# Changing a minibinder against a Pseudomonas lectin domain protein

The target is a calcium-mediated lectin domain-containing protein from Pseudomonas.

Target sequence: MSEHSGLLLSNGYLAVGIGNSFFVSEDLTVIHTSQLLRIEAPGTGNSAGKFIITVNNPGNGGTAIPVGPGNPSQLTYERYGYPTRHAGSGSITFVWDPTRKTLDATFEAVLVPVAQYPAVKLTDGAIRYFE

Starting binder sequence: MSGSEYAEAIARRFIREVERRRGSRLSREEENYIINLFAHARFLALSRMGGKRERMLRALRRLREVFPEVTEEDVERLVEELSR

The two are predicted to dock like this:
Amino acid sequence: MSEHSGLLLSNGYLAVGIGNSFFVSEDLTVIHTSQLLRIEAPGTGNSAGKFIITVNNPGNGGTAIPVGPGNPSQLTYERYGYPTRHAGSGSITFVWDPTRKTLDATFEAVLVPVAQYPAVKLTDGAIRYFE
Amino acid sequence: MSGSEYAEAIARRFIREVERRRGSRLSREEENYIINLFAHARFLALSRMGGKRERMLRALRRLREVFPEVTEEDVERLVEELSR
């Protein structure tokens, strides 16, 4: 991908299938410390809500990490007017380059049912971030 | 050009083709579905992680589940186009 094609580039993106719909954020906040990787991805354009993904003690990645209660990674989806959703299962694989401060990841998950809202599959998640 | 802008241009051209095949306008919801799906597929294409072609095919084949006018040849062509 060309980093500079004559247009301003965002600082990255998160894209994911959510149930029978799709979510895109082009306005990421990423924090990477020795204790925590935190990714915040508010939806942009027609995408409502915000994803928050964390990984405890992340290192630089390279292998799949399980998502959900009792696992090193948690995933939350917040949307105004709806109950907050949490992943009960899933996986994230990431690569953090500490020299360039870039993140690349794939993920998938299942949001636990809450109230009248059934479980929701998160499919083909992709993240790319640069500072 | 951003990935979202490039994908939207392709999506809007494809929307017009689906409308032509159907003989009627798509609803706003149908248009948004295609636009968001193409953005998703474009972002899959731009990923530096492996396995992206398989993910793109899986995502774009959902068009055929929603729009009977869409063929497998369309899906394969869209993978190529969105990967450029």

Every structure and binding outcome here is computed rather than measured.

## 1. Arg48Gln

Binder loop residue Arg48 forms a salt bridge with target Glu3 and lies against Asp104 and the like-charged Arg128. What happens to binding in the Arg48Gln candidate?

It likely goes down, so the starting sequence remains the working design. Glutamine still touches target Asp104 and Arg128, but the salt bridge disappears, as does binder Leu46's backbone hydrogen bond to Arg128. These losses seem to outweigh any relief from repulsion.

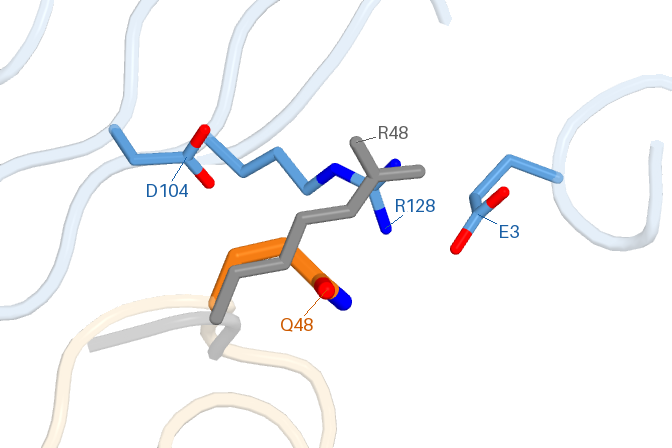
Arg48Gln, with the old side chain gray, the new one orange, and target Glu3, Asp104 and Arg128 blue. Each close-up shows one of several predicted models, with close polar atoms joined by dashes; the text counts only contacts that most of the models share.

## 2. Leu37Met + His40Arg

On binder helix 2, Leu37 touches target Phe22, while His40 covers Ala15, Val16 and Phe22 and hydrogen-bonds to Asp124's backbone. If we introduce Leu37Met + His40Arg, should we expect improvement?

No, expect a large decline. Met37 makes no lasting contact. Arg40 keeps target Phe22 and gains a Thr123 hydrogen bond and an Asp124 salt bridge, but leaves Ala15 and Val16. Polar links may be poor substitutes for that packing, though either change could be responsible.

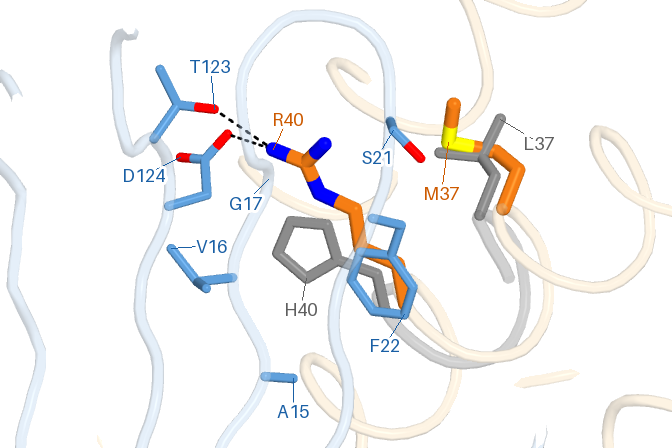
Leu37Met + His40Arg near target Ala15, Val16, Phe22, Thr123 and Asp124.

## 3. Leu37Val + Arg55Leu

Binder Leu37 rests on target Phe22, and Arg55, on helix 3, rests on target Thr106 and Asp124. What does Leu37Val + Arg55Leu do to affinity?

It lowers predicted affinity sharply. The complex cannot be modelled reliably, so contacts offer no explanation. Removing a positive charge near acidic Asp124 may contribute.

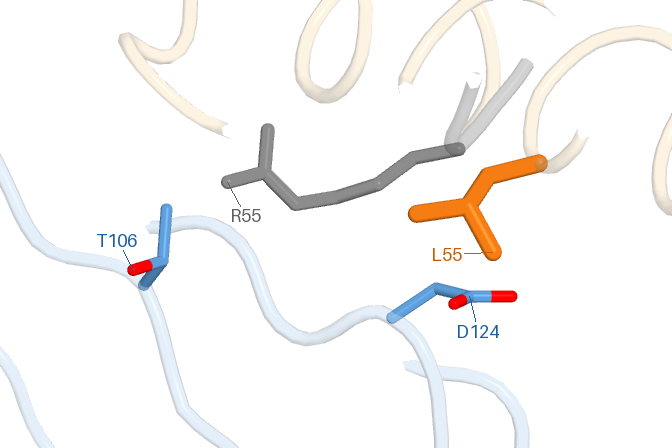
Arg55Leu beside target Thr106 and Asp124.

## 4. Leu44Phe

Leu44, on binder helix 2, sits against target Asp124. What is the expected outcome of Leu44Phe relative to the working design?

Binding is likely much impaired, and no dependable binding arrangement emerges. Both side chains are hydrophobic, so the larger, rigid ring may simply not fit.

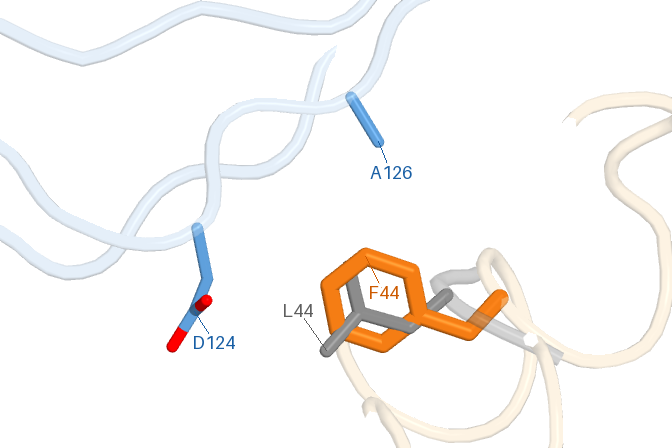
Leu44Phe beside target Asp124 and Ala126.

## 5. Phe43His

Phe43, on binder helix 2, touches target Tyr13, Ala15, Val24 and Glu26, and its backbone hydrogen-bonds to Tyr13. The Phe43His candidate and the working design bind about equally: true or false?

False; the candidate is predicted to bind better and becomes the working design. Histidine retains the Tyr13, Ala15 and Val24 contacts and hydrogen-bonds to target Glu26, which also gains bonds from the backbone of binder Gly3 and Ser4. A polar ring probably suits this spot because it can both pack and partner a carboxylate.

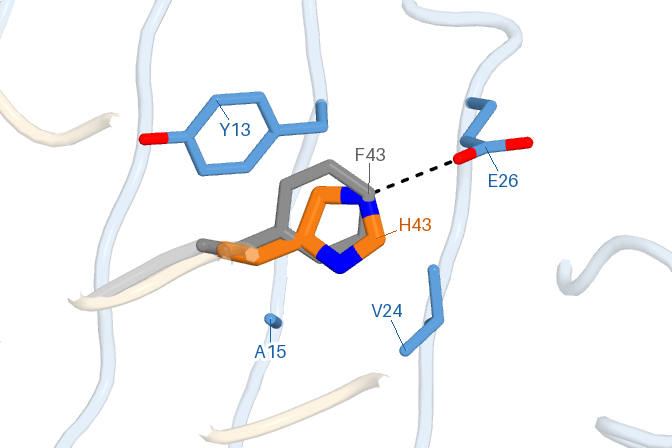
Phe43His among target Tyr13, Ala15, Val24 and Glu26.

## 6. Asn36Trp + Leu44Tyr

On binder helix 2, Asn36 meets target Phe22 and Leu44 meets target Asp124. What happens to binding with Asn36Trp + Leu44Tyr?

It likely falls steeply, and the binder's placement becomes uncertain. The result with Leu44Phe makes the ring at 44 a suspect, although tryptophan may contribute.

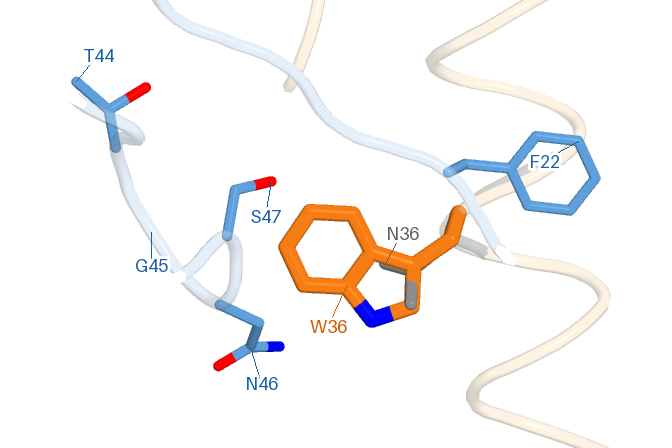
Asn36Trp, overlaid on the earlier design's pose, near target Phe22, Thr44 and Asn46.

## 7. Arg55Ser + Arg58Phe

On binder helix 3, Arg55 touches target Asp124 and Arg58 forms a salt bridge with it. Should we expect Arg55Ser + Arg58Phe to improve the binder?

No, expect a severe decline. There are no trustworthy new contacts to inspect, but removing both positive charges plausibly leaves the target's carboxylate short of partners.

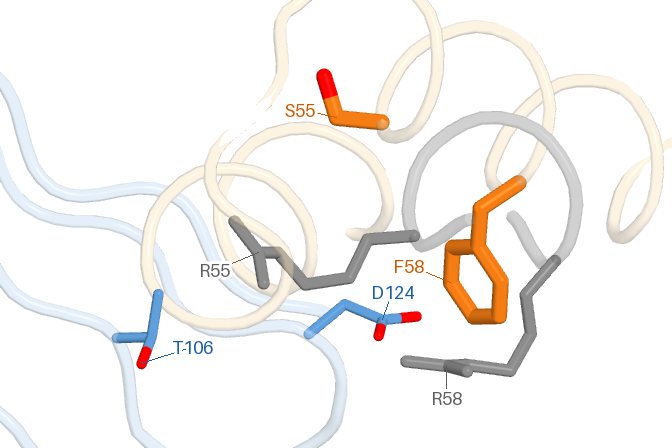
Arg55Ser + Arg58Phe, overlaid on the earlier design's pose, near target Thr106 and Asp124.

## 8. Asn36Asp + Arg48Ser

Binder Asn36 touches target Phe22, while Arg48 lies against target Arg128 and now forms its salt bridge with Asp104. What does Asn36Asp + Arg48Ser do to affinity?

It is predicted to lower it. Asp36 still touches Phe22, and Ser48 keeps only a hydrogen bond to Asp104. Together with Arg48Gln, this suggests that position 48 benefits from a large side chain, though the new charge at 36 could also matter.

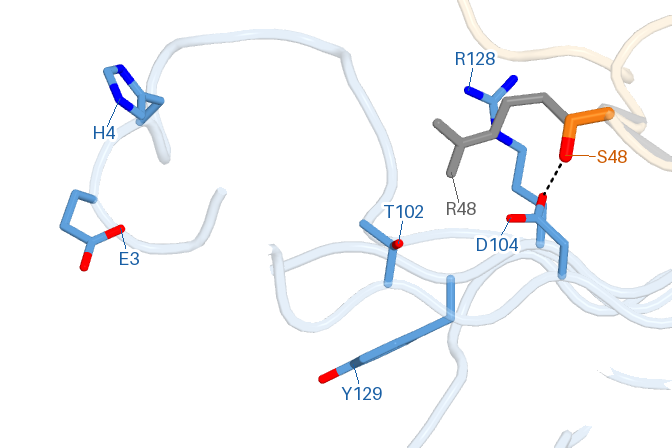
Arg48Ser near target Glu3, Asp104 and Arg128.

## 9. Tyr33Trp + Leu37Ala

Tyr33 and Leu37, on binder helix 2, both lean on target Phe22. How should Tyr33Trp + Leu37Ala compare with the working design?

Binding is likely improved, and this candidate becomes the working design. Both new residues touch Phe22, and Trp33 hydrogen-bonds to the backbone of target Asn20. Binder Arg62 also gains contact with Asn20, while His43 loses target Val24. The small alanine may make room for the larger indole a helical turn away, but neither change can be credited alone.

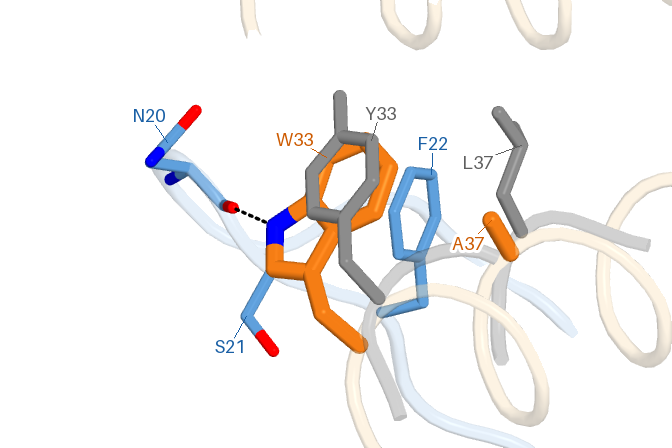
Tyr33Trp + Leu37Ala beside target Asn20, Ser21 and Phe22.

## 10. Asn32Asp + Arg62Gln

Asn32, on binder helix 2, touches target Asn46. Arg62, on helix 3, touches target Asn20 and Phe22 and hydrogen-bonds to Gly19's backbone. Asn32Asp + Arg62Gln leaves binding about equal: true or false?

True, as predicted here, and the working design stays. Asp32 only grazes Asn46, Gln62 keeps just Phe22, and binder Arg48 loses its salt bridge to target Asp104. The lost contacts apparently contribute little on balance.

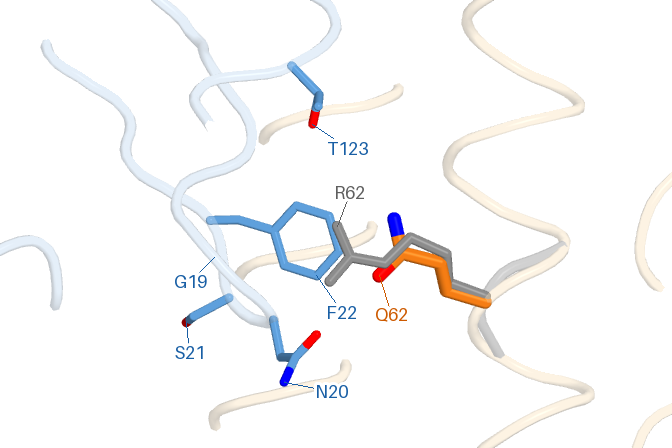
Arg62Gln near target Gly19, Asn20 and Phe22.

## 11. Ser2Arg + Ser4Asn

Ser2, in the binder's opening loop, and Ser4, on helix 1, both hydrogen-bond to target Glu26. What happens to binding with Ser2Arg + Ser4Asn?

It likely goes down. Arg2 merely brushes target Leu7 and Leu8, and Asn4 hardly reaches Val24 and Glu26. Binder Gly3 loses its Glu26 bond, His43 its Glu26 packing, and Arg48 its Asp104 salt bridge. Small hydroxyl side chains probably fit around this glutamate in a way that added positive charge cannot replace.

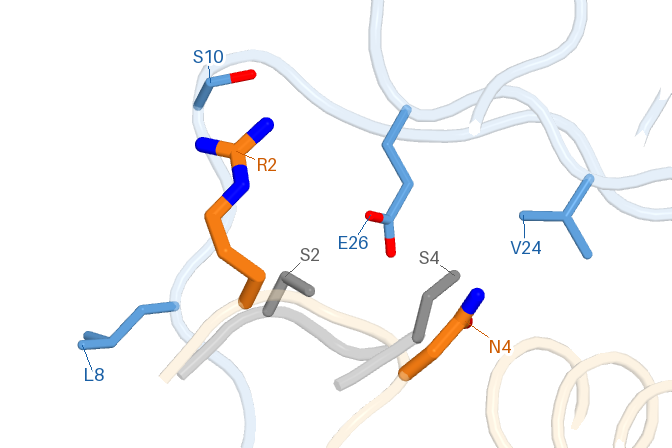
Ser2Arg + Ser4Asn near target Leu8, Val24 and Glu26.

## 12. Trp33Gln

Binder Trp33 lies against target Phe22 and hydrogen-bonds to Asn20's backbone. If we introduce Trp33Gln, should we expect improvement?

No, expect a decline. Glutamine preserves the hydrogen bond but loses Phe22, suggesting that aromatic packing matters here. Binder Arg62 also shifts from target Gly19 and Asn20 to Thr123 and Asp124, which may play a part.

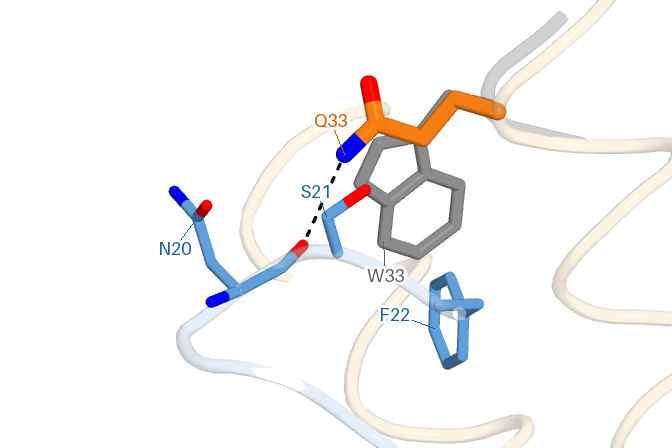
Trp33Gln beside target Asn20, Ser21 and Phe22.

## 13. His40Tyr + Ala59Tyr

Binder His40 covers target Ala15, Val16 and Phe22 and bonds to Asp124's backbone. Ala59, on binder helix 3, scarcely reaches Asp124. What does His40Tyr + Ala59Tyr do to affinity?

It greatly lowers predicted affinity. Yet Tyr40 keeps histidine's contacts and adds target Gly17, Tyr59 engages Phe22, Thr123 and Asp124, and binder Arg55 gains a salt bridge. Meanwhile binder Leu44 loses Asp124, and Met49 moves from target Thr93 and Asp104 toward Asp124. The two bulky rings may displace their neighbours, but the contacts do not readily explain so large a drop.

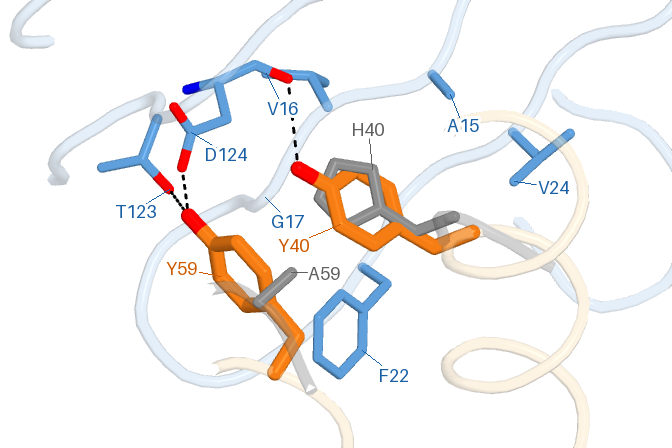
His40Tyr + Ala59Tyr among target Ala15, Gly17, Phe22, Thr123 and Asp124.

## 14. Asn36Ile

Binder Asn36 now only skims target Phe22 and Asn46. What outcome is expected for Asn36Ile relative to the working design?

Binding is likely comparable, and the change is not kept. Isoleucine settles against target Phe22 and Val24, but extra hydrophobic contact here seems to add little.

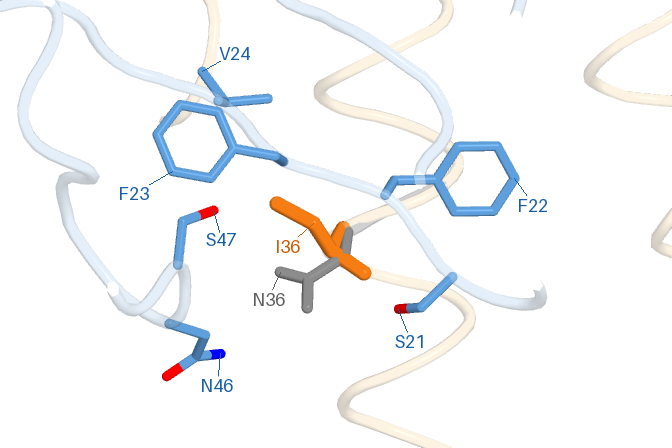
Asn36Ile near target Phe22, Val24 and Asn46.

## 15. Arg58His

Binder Arg58 forms a salt bridge with target Asp124. The Arg58His candidate binds about as well as the working design: true or false?

True, according to the prediction, so arginine stays. Histidine touches and hydrogen-bonds to Asp124. Binder His40 gains a bond to target Gly17's backbone, while Arg62 loses Phe22. A hydrogen bond may be enough at 58, at least with Arg55 still present.

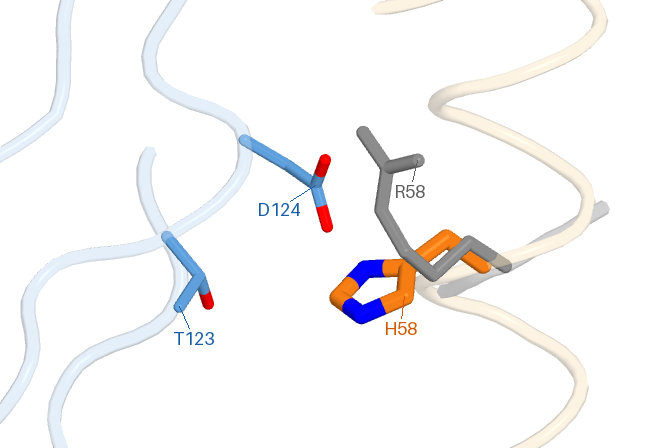
Arg58His beside target Thr123 and Asp124.

## 16. Asn36Phe

Binder Asn36 makes only glancing contact with target Phe22 and Asn46. What happens to binding with Asn36Phe?

It likely stays put, and the working design is unchanged. The ring lies against both target residues, but as with isoleucine, position 36 appears too peripheral for closer packing to help.

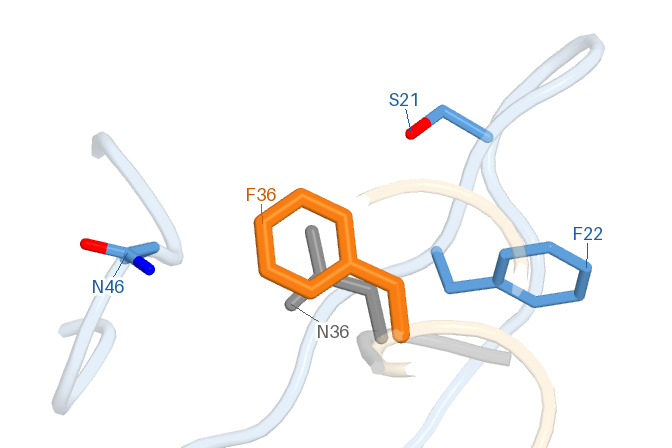
Asn36Phe near target Ser21, Phe22 and Asn46.

## 17. His40Met + Arg48Tyr

Binder His40 contacts target Ala15, Val16, Phe22 and Asp124's backbone, while Arg48 pairs with target Asp104 beside Arg128. Should we expect His40Met + Arg48Tyr to improve the binder?

No, expect no meaningful difference; neither change is carried forward. Met40 preserves the packing and touches Asp124 without the hydrogen bond. Tyr48 covers Asp104 and Arg128 and hydrogen-bonds to the latter. Binder Ala59 gains target Phe22, while Leu44 loses Asp124 and Met49 loses Thr93. Fit may matter more than charge at both sites, although opposing effects could be cancelling.

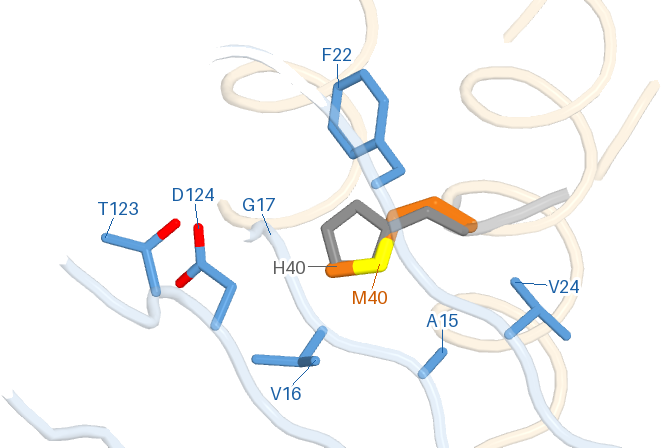
His40Met among target Ala15, Val16, Phe22 and Asp124.

## 18. Gly3Asn

Gly3, on binder helix 1, hydrogen-bonds through its backbone to target Glu26. What does Gly3Asn do to affinity?

Nothing meaningful; predicted affinity holds steady, and glycine stays. Asn3 loses the bond and only brushes target Leu7, Leu8, Leu9 and Glu26, while binder His43 regains Val24. That backbone bond seems dispensable.

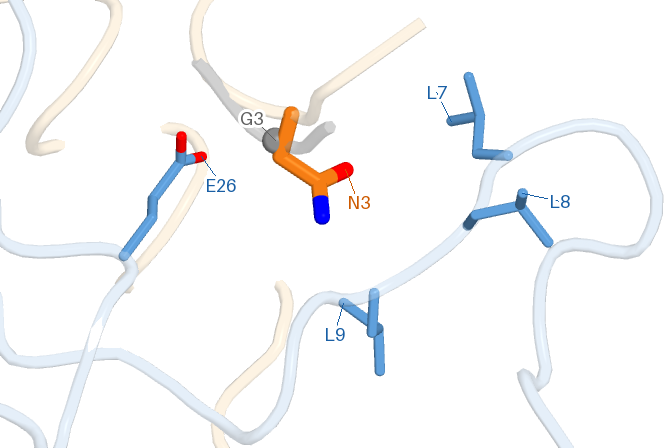
Gly3Asn near target Leu7, Leu8, Leu9 and Glu26.

## What this target wants from a binder

The best design overall is candidate 9, carrying Tyr33Trp + Leu37Ala + Phe43His. It is predicted to bind far better than the start.

Final sequence: MSGSEYAEAIARRFIREVERRRGSRLSREEENWIINAFAHARHLALSRMGGKRERMLRALRRLREVFPEVTEEDVERLVEELSR

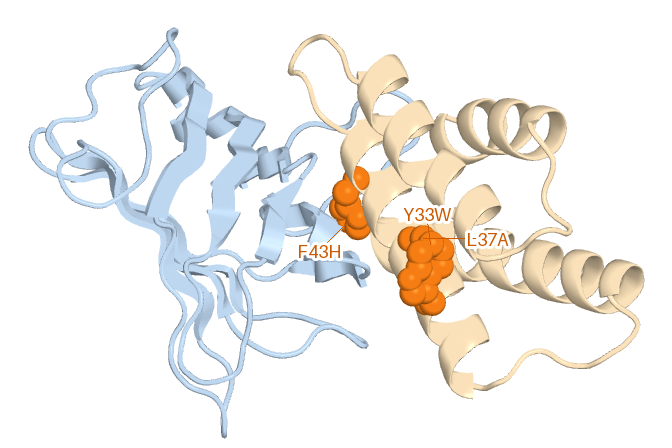
The final complex, with the target pale blue, the binder pale orange, and side chains that differ from the start as orange spheres.

The predictions favor a helix 2 that fits closely against the target's strands. At target Phe22 they favor an aromatic residue at binder position 33, best seen as tryptophan paired with alanine at 37. At target Glu26 they favor a polar ring, His43, supported by small hydrogen-bonding residues at 2 and 4. Position 40 appears to need moderate bulk over target Ala15, Val16 and Phe22, as histidine or methionine provides.

Around target Asp124, the favored arrangement is binder Leu44, Arg55 and a polar partner at 58, either arginine or histidine. In the binder's loop, a large residue at 48 spans target Asp104 and Arg128, while Met49, never varied, covers Thr93 and Asp104 through Thr106.

The predictions argue against aromatic rings at 44, glutamine at 33 or 48, and losing both arginines at 55 and 58. Arginine at 40 and tyrosines at 40 and 59 also look risky, though they appear only in paired changes. The changes tried at 3, 32, 36 and 62 bring no predicted gain, and added contacts alone do not reliably signal a better design.